Biochemist: The target is an acyl carrier protein from Planctomycetota: MMADEIRQAVRTHLLEDVLAGEDPSNLTDDMPLRTSGIIDSMGVIRLTGFLEQRFGIRVEAHETGVENTDTVDAIVSFVESKAD

The starting antibody Fv, numbered sequentially along each chain, is: VH: QVQLQQSGTELMRPGASVKISCKAFGYSFTFTHMNWMKQRPGQGLDWIGYILPLNGVTTNNRKFKGKATLTVDRSSSTAYMELSSLTSEDSAVYYCARQLPNTMSLDYWGQGTLVTVSA VL: DIVLTQSPTYLAVSLGQRATISCRASESVIYLGKNYMHWYQQKPGQPPKLLIYRASNLESGIPARFSGSGSRTDFTLTINPVETDDVATYYCQQNKLQTSTFGSGTKLEIK

Folding the sequences together gives this model.
Amino acid sequence: MMADEIRQAVRTHLLEDVLAGEDPSNLTDDMPLRTSGIIDSMGVIRLTGFLEQRFGIRVEAHETGVENTDTVDAIVSFVESKAD
Amino acid sequence: QVQLQQSGTELMRPGASVKISCKAFGYSFTFTHMNWMKQRPGQGLDWIGYILPLNGVTTNNRKFKGKATLTVDRSSSTAYMELSSLTSEDSAVYYCARQLPNTMSLDYWGQGTLVTVSA
Amino acid sequence: DIVLTQSPTYLAVSLGQRATISCRASESVIYLGKNYMHWYQQKPGQPPKLLIYRASNLESGIPARFSGSGSRTDFTLTINPVETDDVATYYCQQNKLQTSTFGSGTKLEIK
């Protein structure tokens, strides 16, 4: 399933980047990441680069708002919308 | 399992500073905001602010800016709140409470720390 | 700041009857399709206890006679039937966009 593949890749990226060393169960797919301060502006830049490289999509600056990047669920939905 | 244990009652003089603690047990301290609330006798709850232990970043109620300073010690899973320039208006019970990352609810609270500032 | 107005301030209810507590926000508490409004019970000498999170979700271990409803700006906590253990003060709290405010509280008594 495409969504499952996207979700696992995004979770792995976060757990290897800002959440390095944390139990994977502590990252729930509905928890706020940006508005909570877990990822900062540099974290968003790294996430964006990861998504472009991993999924072959182009992410424009105006698309990196909290509505597309604040949760794993939102990121997955965003990638799905770009992959069409 | 989840428990927040606060430091004991503080009897303070005006103008002093006090630092109270909230030690966390039984959950991942790093990614769970610790909130602080003030409650004067017979009064409602005032949100002071919160701190994310991951990076020490705080968000404070403007009402308490300059009054309350929030810090954490990740190695001991302990959150701290320092109240400065104490007045009788600071006499209250102070609570810590953890904020669940996804629901954002305050599901566990410390037992409270009474601070009394004598005239 | 989002102001939360609770009503009534005091509520006296007979055992076995329904208690209804209102919380109105000065602006919507919806973020990404969810209402960030929570309800707490506080008994004298105790810290508050979470009852309802995100408007309508019952916290684990809380009796089913507690329920929450509402959306956007208007929220209700319902206790049905009221029991003696429910004598307490009830607070609503919002934290949309990571800043919290509390309602002023509703004190429930048995008449």
């Amino acid at each position: 399933m495409m969504a499952d593949e996207i979700r696992q890749a995004v979770r792995t990226h976060l757990l290897e980047d800002v959440l390095a060393g944390e139990d994977p169960s502590n990252l729930t797919d509905d928890m706020p990441l940006r508005t909570s301060g877990i990822i900062d502006s540099m974290g968003v830049i790294r996430l964006t680069g990861f998504l472009e490289q991993r999924f072959g999509i182009r992410v424009e600056a105006h698309e990196t708002g909290v509505e597309n990047t604040d949760t794993v669920d939102a990121i997955v939905s965003f990638v799905e919308s770009k992959a069409d | 399992q989840v428990q927040l244990q606060q430091s004991g009652t503080e009897l303070m003089r005006p103008g002093a500073s006090v630092k109270i603690s909230c030690k966390a047990f039984g959950y991942s301290f790093t990614f769970t905001h610790m909130n602080w609330m003030k409650q004067r006798p017979g009064q409602g709850l005032d949100w002071i602010g919160y701190i994310l232990p991951l990076n020490g970043v705080t968000t404070n109620n403007r009402k308490f800016k300059g009054k309350a300073t929030l810090t954490v010690d990740r190695s001991s899973s302990t959150a701290y709140m320092e109240l400065s320039s104490l007045t009788s208006e600071d006499s209250a019970v102070y609570y810590c409470a953890r904020q669940l990352p996804n629901t954002m609810s305050l599901d566990y609270w410390g037992q409270g720390t009474l601070v009394t500032v004598s005239a | 700041d989002i102001v939360l107005t609770q009503s009534p301030t005091y509520l006296a209810v007979s055992l076995g009857q329904r208690a209804t507590i209102s919380c109105r926000a000065s602006e919507s508490v919806i973020y990404l399709g969810k209402n960030y409004m929570h309800w707490y019970q506080q008994k004298p000498g105790q810290p508050p206890k979470l009852l309802i999170y995100r408007a309508s979700n019952l916290e684990s271990g809380i009796p089913a006679r507690f329920s929450g409803s509402g959306s956007r700006t208007d929220f209700t906590l319902t206790i049905n039937p009221v029991e003696t253990d429910d004598v307490a003060t009830y607070y609503c709290q919002q934290n949309k966009l990571q800043t919290s405010t509390f309602g002023s509280g509703t004190k429930l008594e048995i008449k």

All structures and binding effects here are computed rather than measured.

Does the heavy-chain Leu100Asp variant hold the target more tightly?

Structural biologist: Leu100, in CDR-H3, has no steady target contact. Seemingly not; its predicted grip loosens sharply. No reliable binding pose emerges, and the contacts don't explain why.

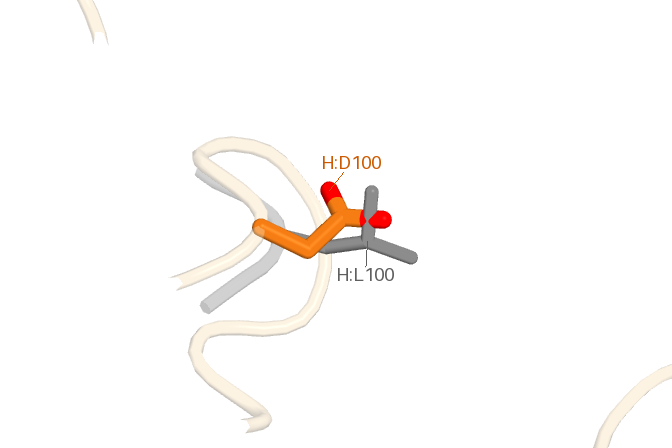
Heavy-chain Leu100Asp, with the old side chain gray and the new orange; target residues, blue in close-ups, are too distant to appear. Dashes in these pictures mark polar contacts in a single prediction; the description keeps to bonds found in a majority of the models.

Biochemist: True or false: heavy-chain Asn102Thr would cost some binding.

Structural biologist: Asn102, in CDR-H3, rests against target Asp30 and Met31. True, much predicted binding is lost. The complex becomes uncertain, perhaps because branched threonine fits this loop poorly in its present surroundings.

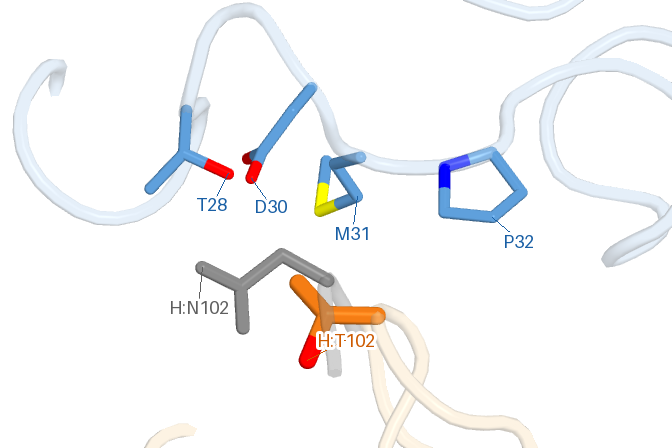
Heavy-chain Asn102Thr with target Thr28, Asp30, Met31 and Pro32.

Biochemist: Summarise the consequence of heavy-chain Phe31Asn, Asn55His and Pro101Ile together.

Structural biologist: Phe31 lies against target Leu19 and Glu22, Asn55 hydrogen-bonds to the target's Gly37 backbone, and Pro101 touches target Met31. Greatly reduced predicted binding. There is no trustworthy pose, and with three contact residues changed, none can be blamed individually.

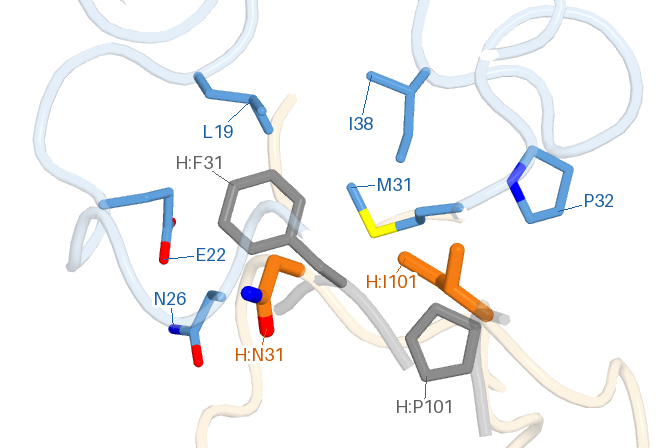
Heavy-chain Phe31Asn and Pro101Ile with target Leu19, Glu22 and Met31.

Biochemist: Does heavy-chain Leu52Ile tighten the hold?

Structural biologist: Leu52, in CDR-H2, nestles against target Ile38. Seemingly not; the modelled grip is far looser, with no settled pose. Isoleucine is equally hydrophobic but branches nearer the backbone, so shape probably matters.

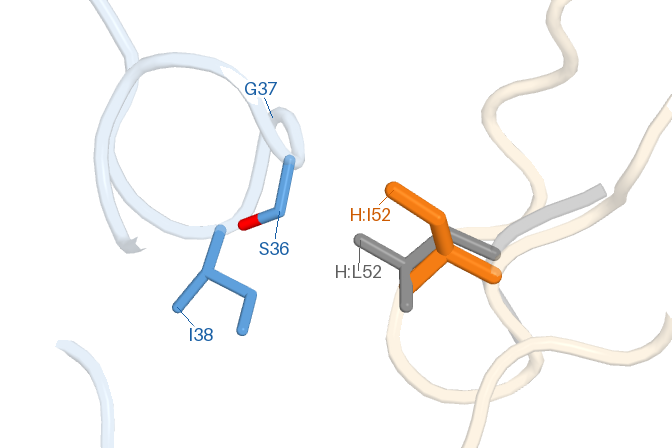
Heavy-chain Leu52Ile with target Ser36, Gly37 and Ile38.

Biochemist: True or false: light-chain Lys34Glu would cost binding.

Structural biologist: Lys34, in CDR-L1, just grazes target Asp30. True, predicted binding falls steeply. The variant cannot be placed reliably; plausibly, glutamate repels the aspartate that lysine attracted.

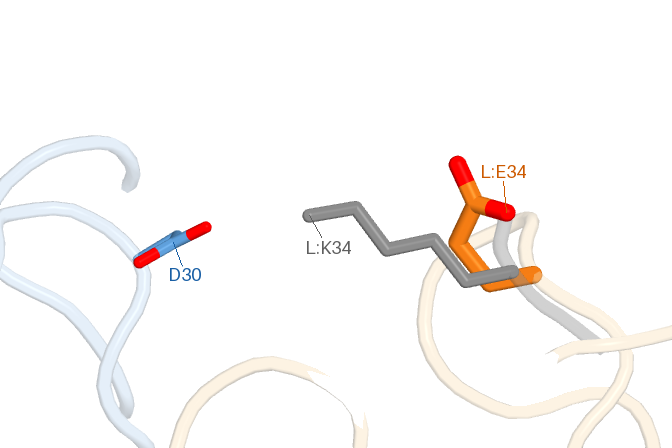
Light-chain Lys34Glu with target Asp30.

Biochemist: What is the consequence of heavy-chain Leu52Glu?

Structural biologist: This is again the leucine against target Ile38. Much weaker predicted binding, without a dependable pose. A charge suits a hydrophobic partner poorly, so with the isoleucine result, this site seems to need both leucine's shape and its nonpolar character.

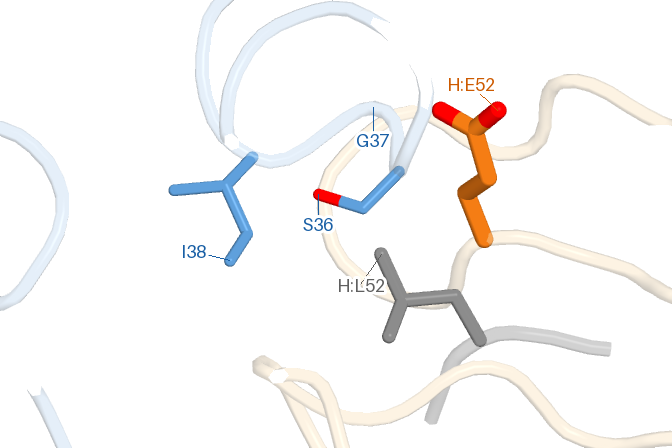
Heavy-chain Leu52Glu with target Ser36, Gly37 and Ile38.

Biochemist: Does the heavy-chain Val57Leu variant hold on more tightly?

Structural biologist: Val57, in CDR-H2, makes no lasting target contact. Seemingly yes, by prediction, and this becomes the working design. Leu57 brushes target Gly37. Its extra reach may help, though so light a touch explains little.

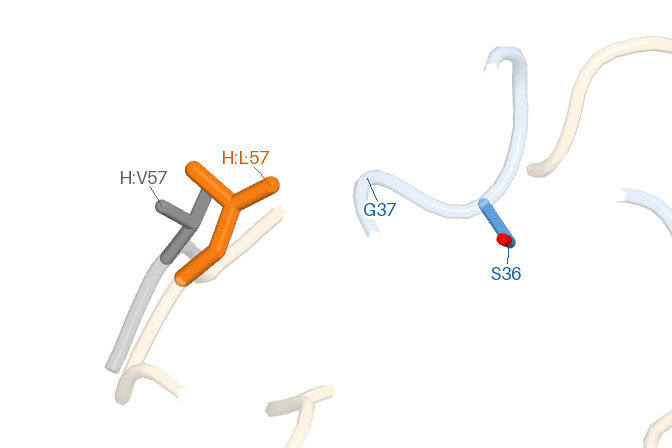
Heavy-chain Val57Leu with target Ser36 and Gly37.

Biochemist: True or false: heavy-chain Asn55Met would cost the working design some binding.

Structural biologist: Asn55 hydrogen-bonds to the backbone of target Gly37. True, the predicted loss is large, and the pose becomes doubtful. Methionine cannot replace the amide's hydrogen bond, a likely anchor that the earlier histidine variant also altered.

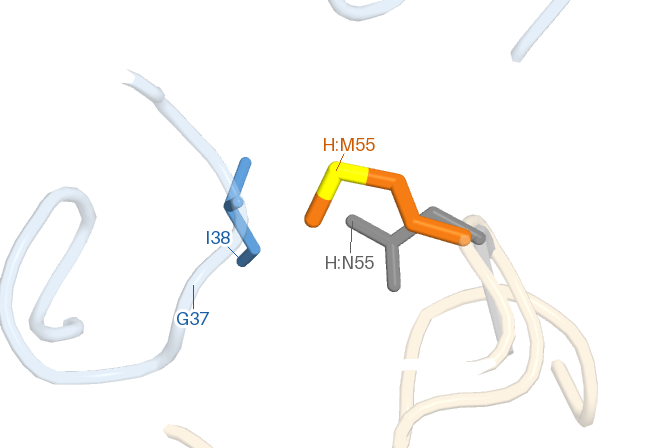
Heavy-chain Asn55Met, laid onto the earlier design's pose, with target Gly37 and Ile38.

Biochemist: Summarise heavy-chain Leu57Phe and Asn102Ser with light-chain Gln98Asp.

Structural biologist: On the target, Leu57 skims Gly37, Asn102 meets Asp30 and Met31, and Gln98 lies against Thr35 and Ser36. Sharply reduced predicted binding. No convincing complex forms, and the three effects cannot be separated.

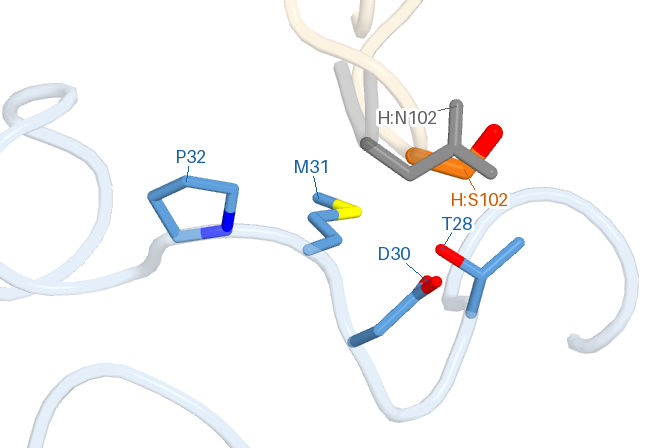
Heavy-chain Asn102Ser with target Thr28, Asp30, Met31 and Pro32.

Biochemist: Does heavy-chain Ser28Leu strengthen the grip?

Structural biologist: Ser28, in CDR-H1, lightly touches target Asn26. Seemingly not; the computed grip slackens greatly, leaving no clear pose. A larger, greasy side chain may be unsuited to this polar edge.

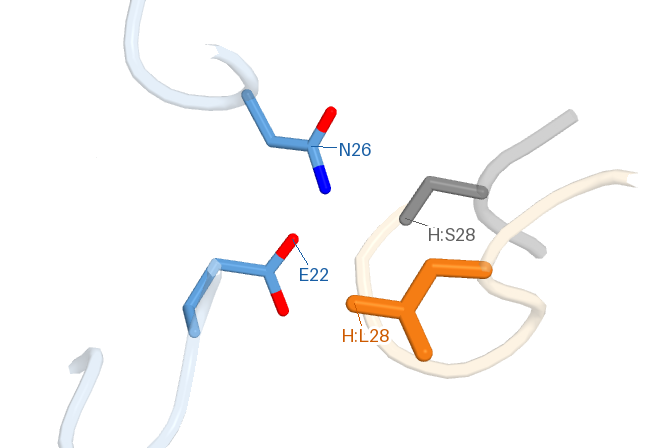
Heavy-chain Ser28Leu with target Glu22 and Asn26.

Biochemist: True or false: heavy-chain Asn102Thr would cost binding with Leu57 present.

Structural biologist: Asn102 still sits against target Asp30 and Met31. True, predicted binding drops heavily. The pose is again unreliable, so Leu57 apparently does not help accommodate threonine.

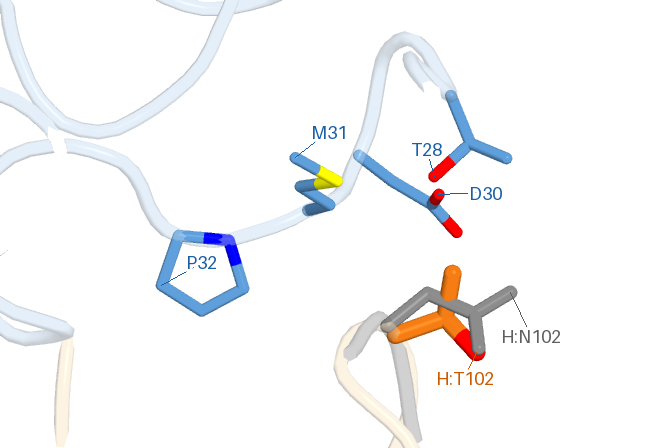
Heavy-chain Asn102Thr with target Thr28, Asp30, Met31 and Pro32.

Biochemist: What does heavy-chain Phe31Ile do to binding?

Structural biologist: Phe31, in CDR-H1, contacts target Leu19 and Glu22. Greatly enhanced predicted binding, making this the working design. Ile31 fits against target Glu22 and Asn26, and heavy-chain Thr30 gains a hydrogen bond to Glu22. Heavy-chain Asn102 leaves target Asp30, and light-chain Leu32 leaves target Glu67. A smaller hydrophobic side chain may let the antibody settle into a better position.

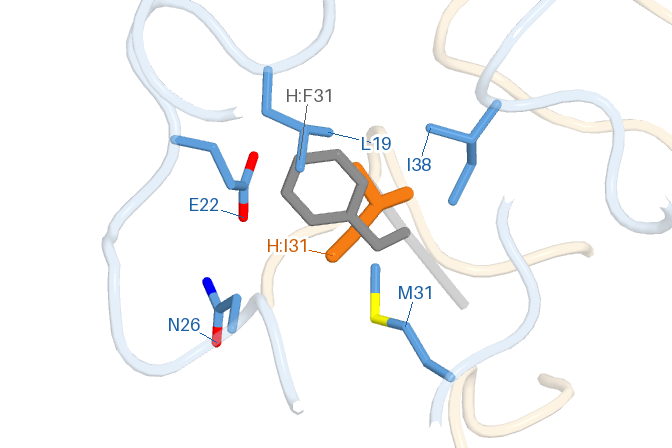
Heavy-chain Phe31Ile with target Leu19, Glu22, Asn26 and Met31.

Biochemist: With Ile31 in place, does heavy-chain Asn102Thr hold on more tightly?

Structural biologist: Asn102 now leans on just target Met31. Seemingly not; the predicted grip loosens. Thr102 contacts target Thr28 and Met31, and light-chain Tyr31 gains target Thr35. However, light-chain Arg54 loses its salt bridge to target Asp30, which the new contacts may not offset here.

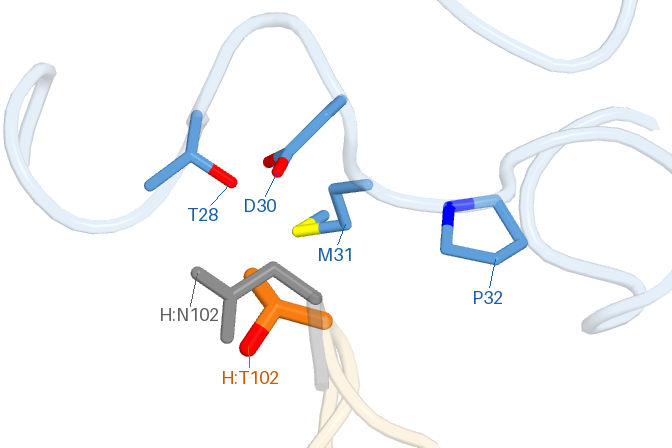
Heavy-chain Asn102Thr with target Thr28, Asp30, Met31 and Pro32.

Biochemist: True or false: light-chain Thr99Ile would cost binding.

Structural biologist: Thr99, in CDR-L3, has no consistent target contact. False; predicted binding stays about the same. Isoleucine makes none either, which probably explains the indifference. The working design keeps threonine.

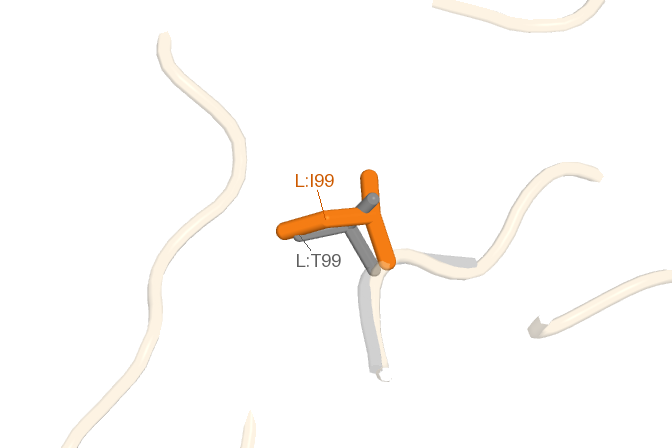
Light-chain Thr99Ile, with no target residue close enough to draw.

Biochemist: Summarise heavy-chain Leu100Asp and Asn102Thr with light-chain Ile30Leu.

Structural biologist: Asn102 touches target Met31, while Leu100 and Ile30 have no steady target partners. Enhanced predicted binding, and all three enter the working design. Thr102 hydrogen-bonds to target Thr28 and rests on Asp30, while Asp100 and Leu30 still make no steady contact. Light-chain Tyr31 gains target Thr35 but loses its hydrogen bond and packing with Asp70, and the Arg54 salt bridge disappears.

Both heavy-chain substitutions were unfavorable alone in earlier rounds, so context seems to matter. The combination may position threonine's hydroxyl better, but no single substitution can take the credit.

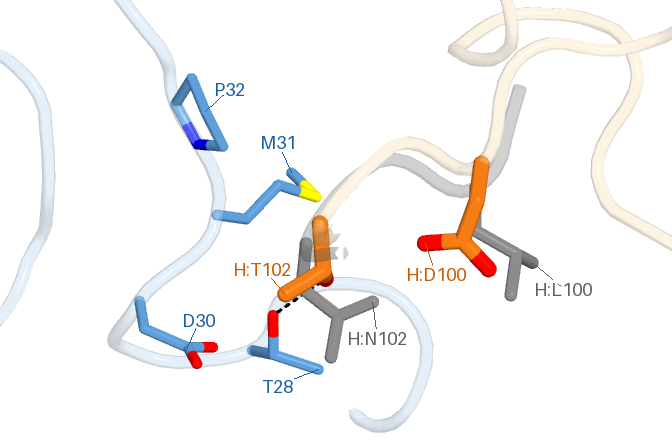
Heavy-chain Asn102Thr and Leu100Asp with target Thr28, Asp30, Met31 and Pro32.

Biochemist: Do heavy-chain Thr30Tyr and light-chain Leu32Arg and Lys34Thr together tighten the hold?

Structural biologist: Thr30 now grazes target Glu22, Leu32 lies against target Asp70, and Lys34 brushes target Asp30. Seemingly not; the modelled grip is far weaker, so none is kept. Tyr30 still only grazes Glu22. Arg32 contacts target Val66 and Glu67, hydrogen-bonding to the latter's backbone, while Thr34 has no steady partner. Removing lysine near Asp30 may contribute, consistent with Lys34Glu, but this round doesn't isolate it.

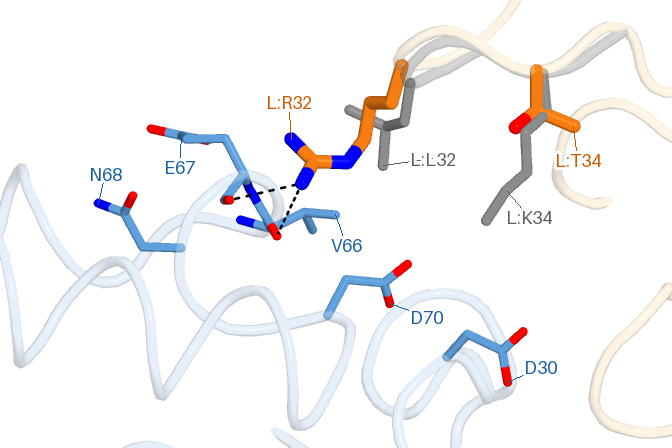
Light-chain Leu32Arg and Lys34Thr with target Asp30, Val66, Glu67 and Asp70.

Biochemist: True or false: light-chain Gln98Met would cost binding.

Structural biologist: Gln98, in CDR-L3, makes only glancing contact with target Thr35. False; it gains predicted binding and is carried forward. Met98 settles against target Ser36, although heavy-chain Leu52 loses a contact with target Gly37. Flexible, nonpolar methionine may fit this loop's surface more snugly.

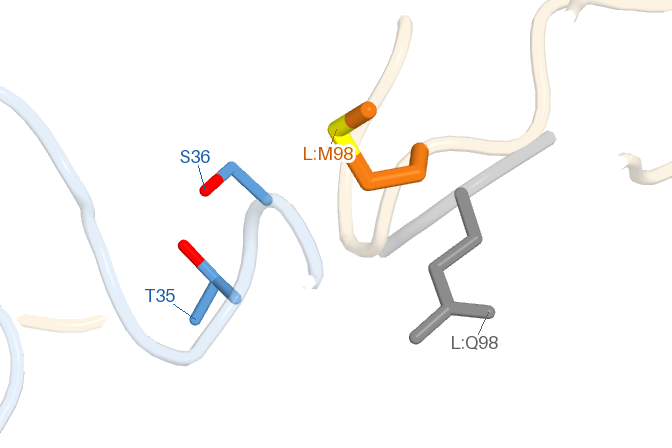
Light-chain Gln98Met with target Thr35 and Ser36.

Biochemist: Which design is best overall?

Structural biologist: That last one, carrying heavy-chain Phe31Ile, Val57Leu, Leu100Asp and Asn102Thr, plus light-chain Ile30Leu and Gln98Met. It is predicted to bind far better than the start, with a confidently modelled interface: VH: QVQLQQSGTELMRPGASVKISCKAFGYSFTITHMNWMKQRPGQGLDWIGYILPLNGLTTNNRKFKGKATLTVDRSSSTAYMELSSLTSEDSAVYYCARQDPTTMSLDYWGQGTLVTVSA VL: DIVLTQSPTYLAVSLGQRATISCRASESVLYLGKNYMHWYQQKPGQPPKLLIYRASNLESGIPARFSGSGSRTDFTLTINPVETDDVATYYCQQNKLMTSTFGSGTKLEIK

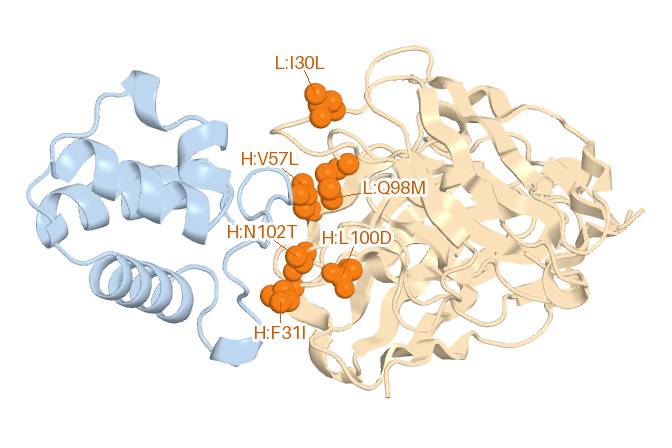
The final complex, with the target pale blue, the binder pale orange and side chains that differ from the start as orange spheres.

Biochemist: What does this target want from a binder?

Structural biologist: The predictions favor close-fitting nonpolar side chains and hydrogen bonds around the target's Thr35 to Ile38 loop. Heavy-chain Leu52 and Leu54 cover Ile38, while heavy-chain His33 and Asn55 hydrogen-bond to the Ser36 and Gly37 backbones. Light-chain Tyr31 and Met98 meet Thr35 and Ser36, and leucine is preferred to valine at nearby heavy-chain 57.

They also favor a compact hydrophobe at heavy-chain 31, against target Glu22, Asn26 and Met31, and a small polar residue at heavy-chain 28, hydrogen-bonding to Glu22. Heavy-chain Pro101 and Met104 contact target Met31 and Pro32, and light-chain Leu32 reaches target Glu67 and Asp70. Heavy-chain Thr102 hydrogen-bonds to target Thr28, but is favored only alongside its companion substitutions.

The predictions argue against isoleucine or glutamate at heavy-chain 52, giving up the heavy-chain Asn55 hydrogen bond, greasy bulk at heavy-chain 28, and a negative charge at light-chain 34, beside target Asp30.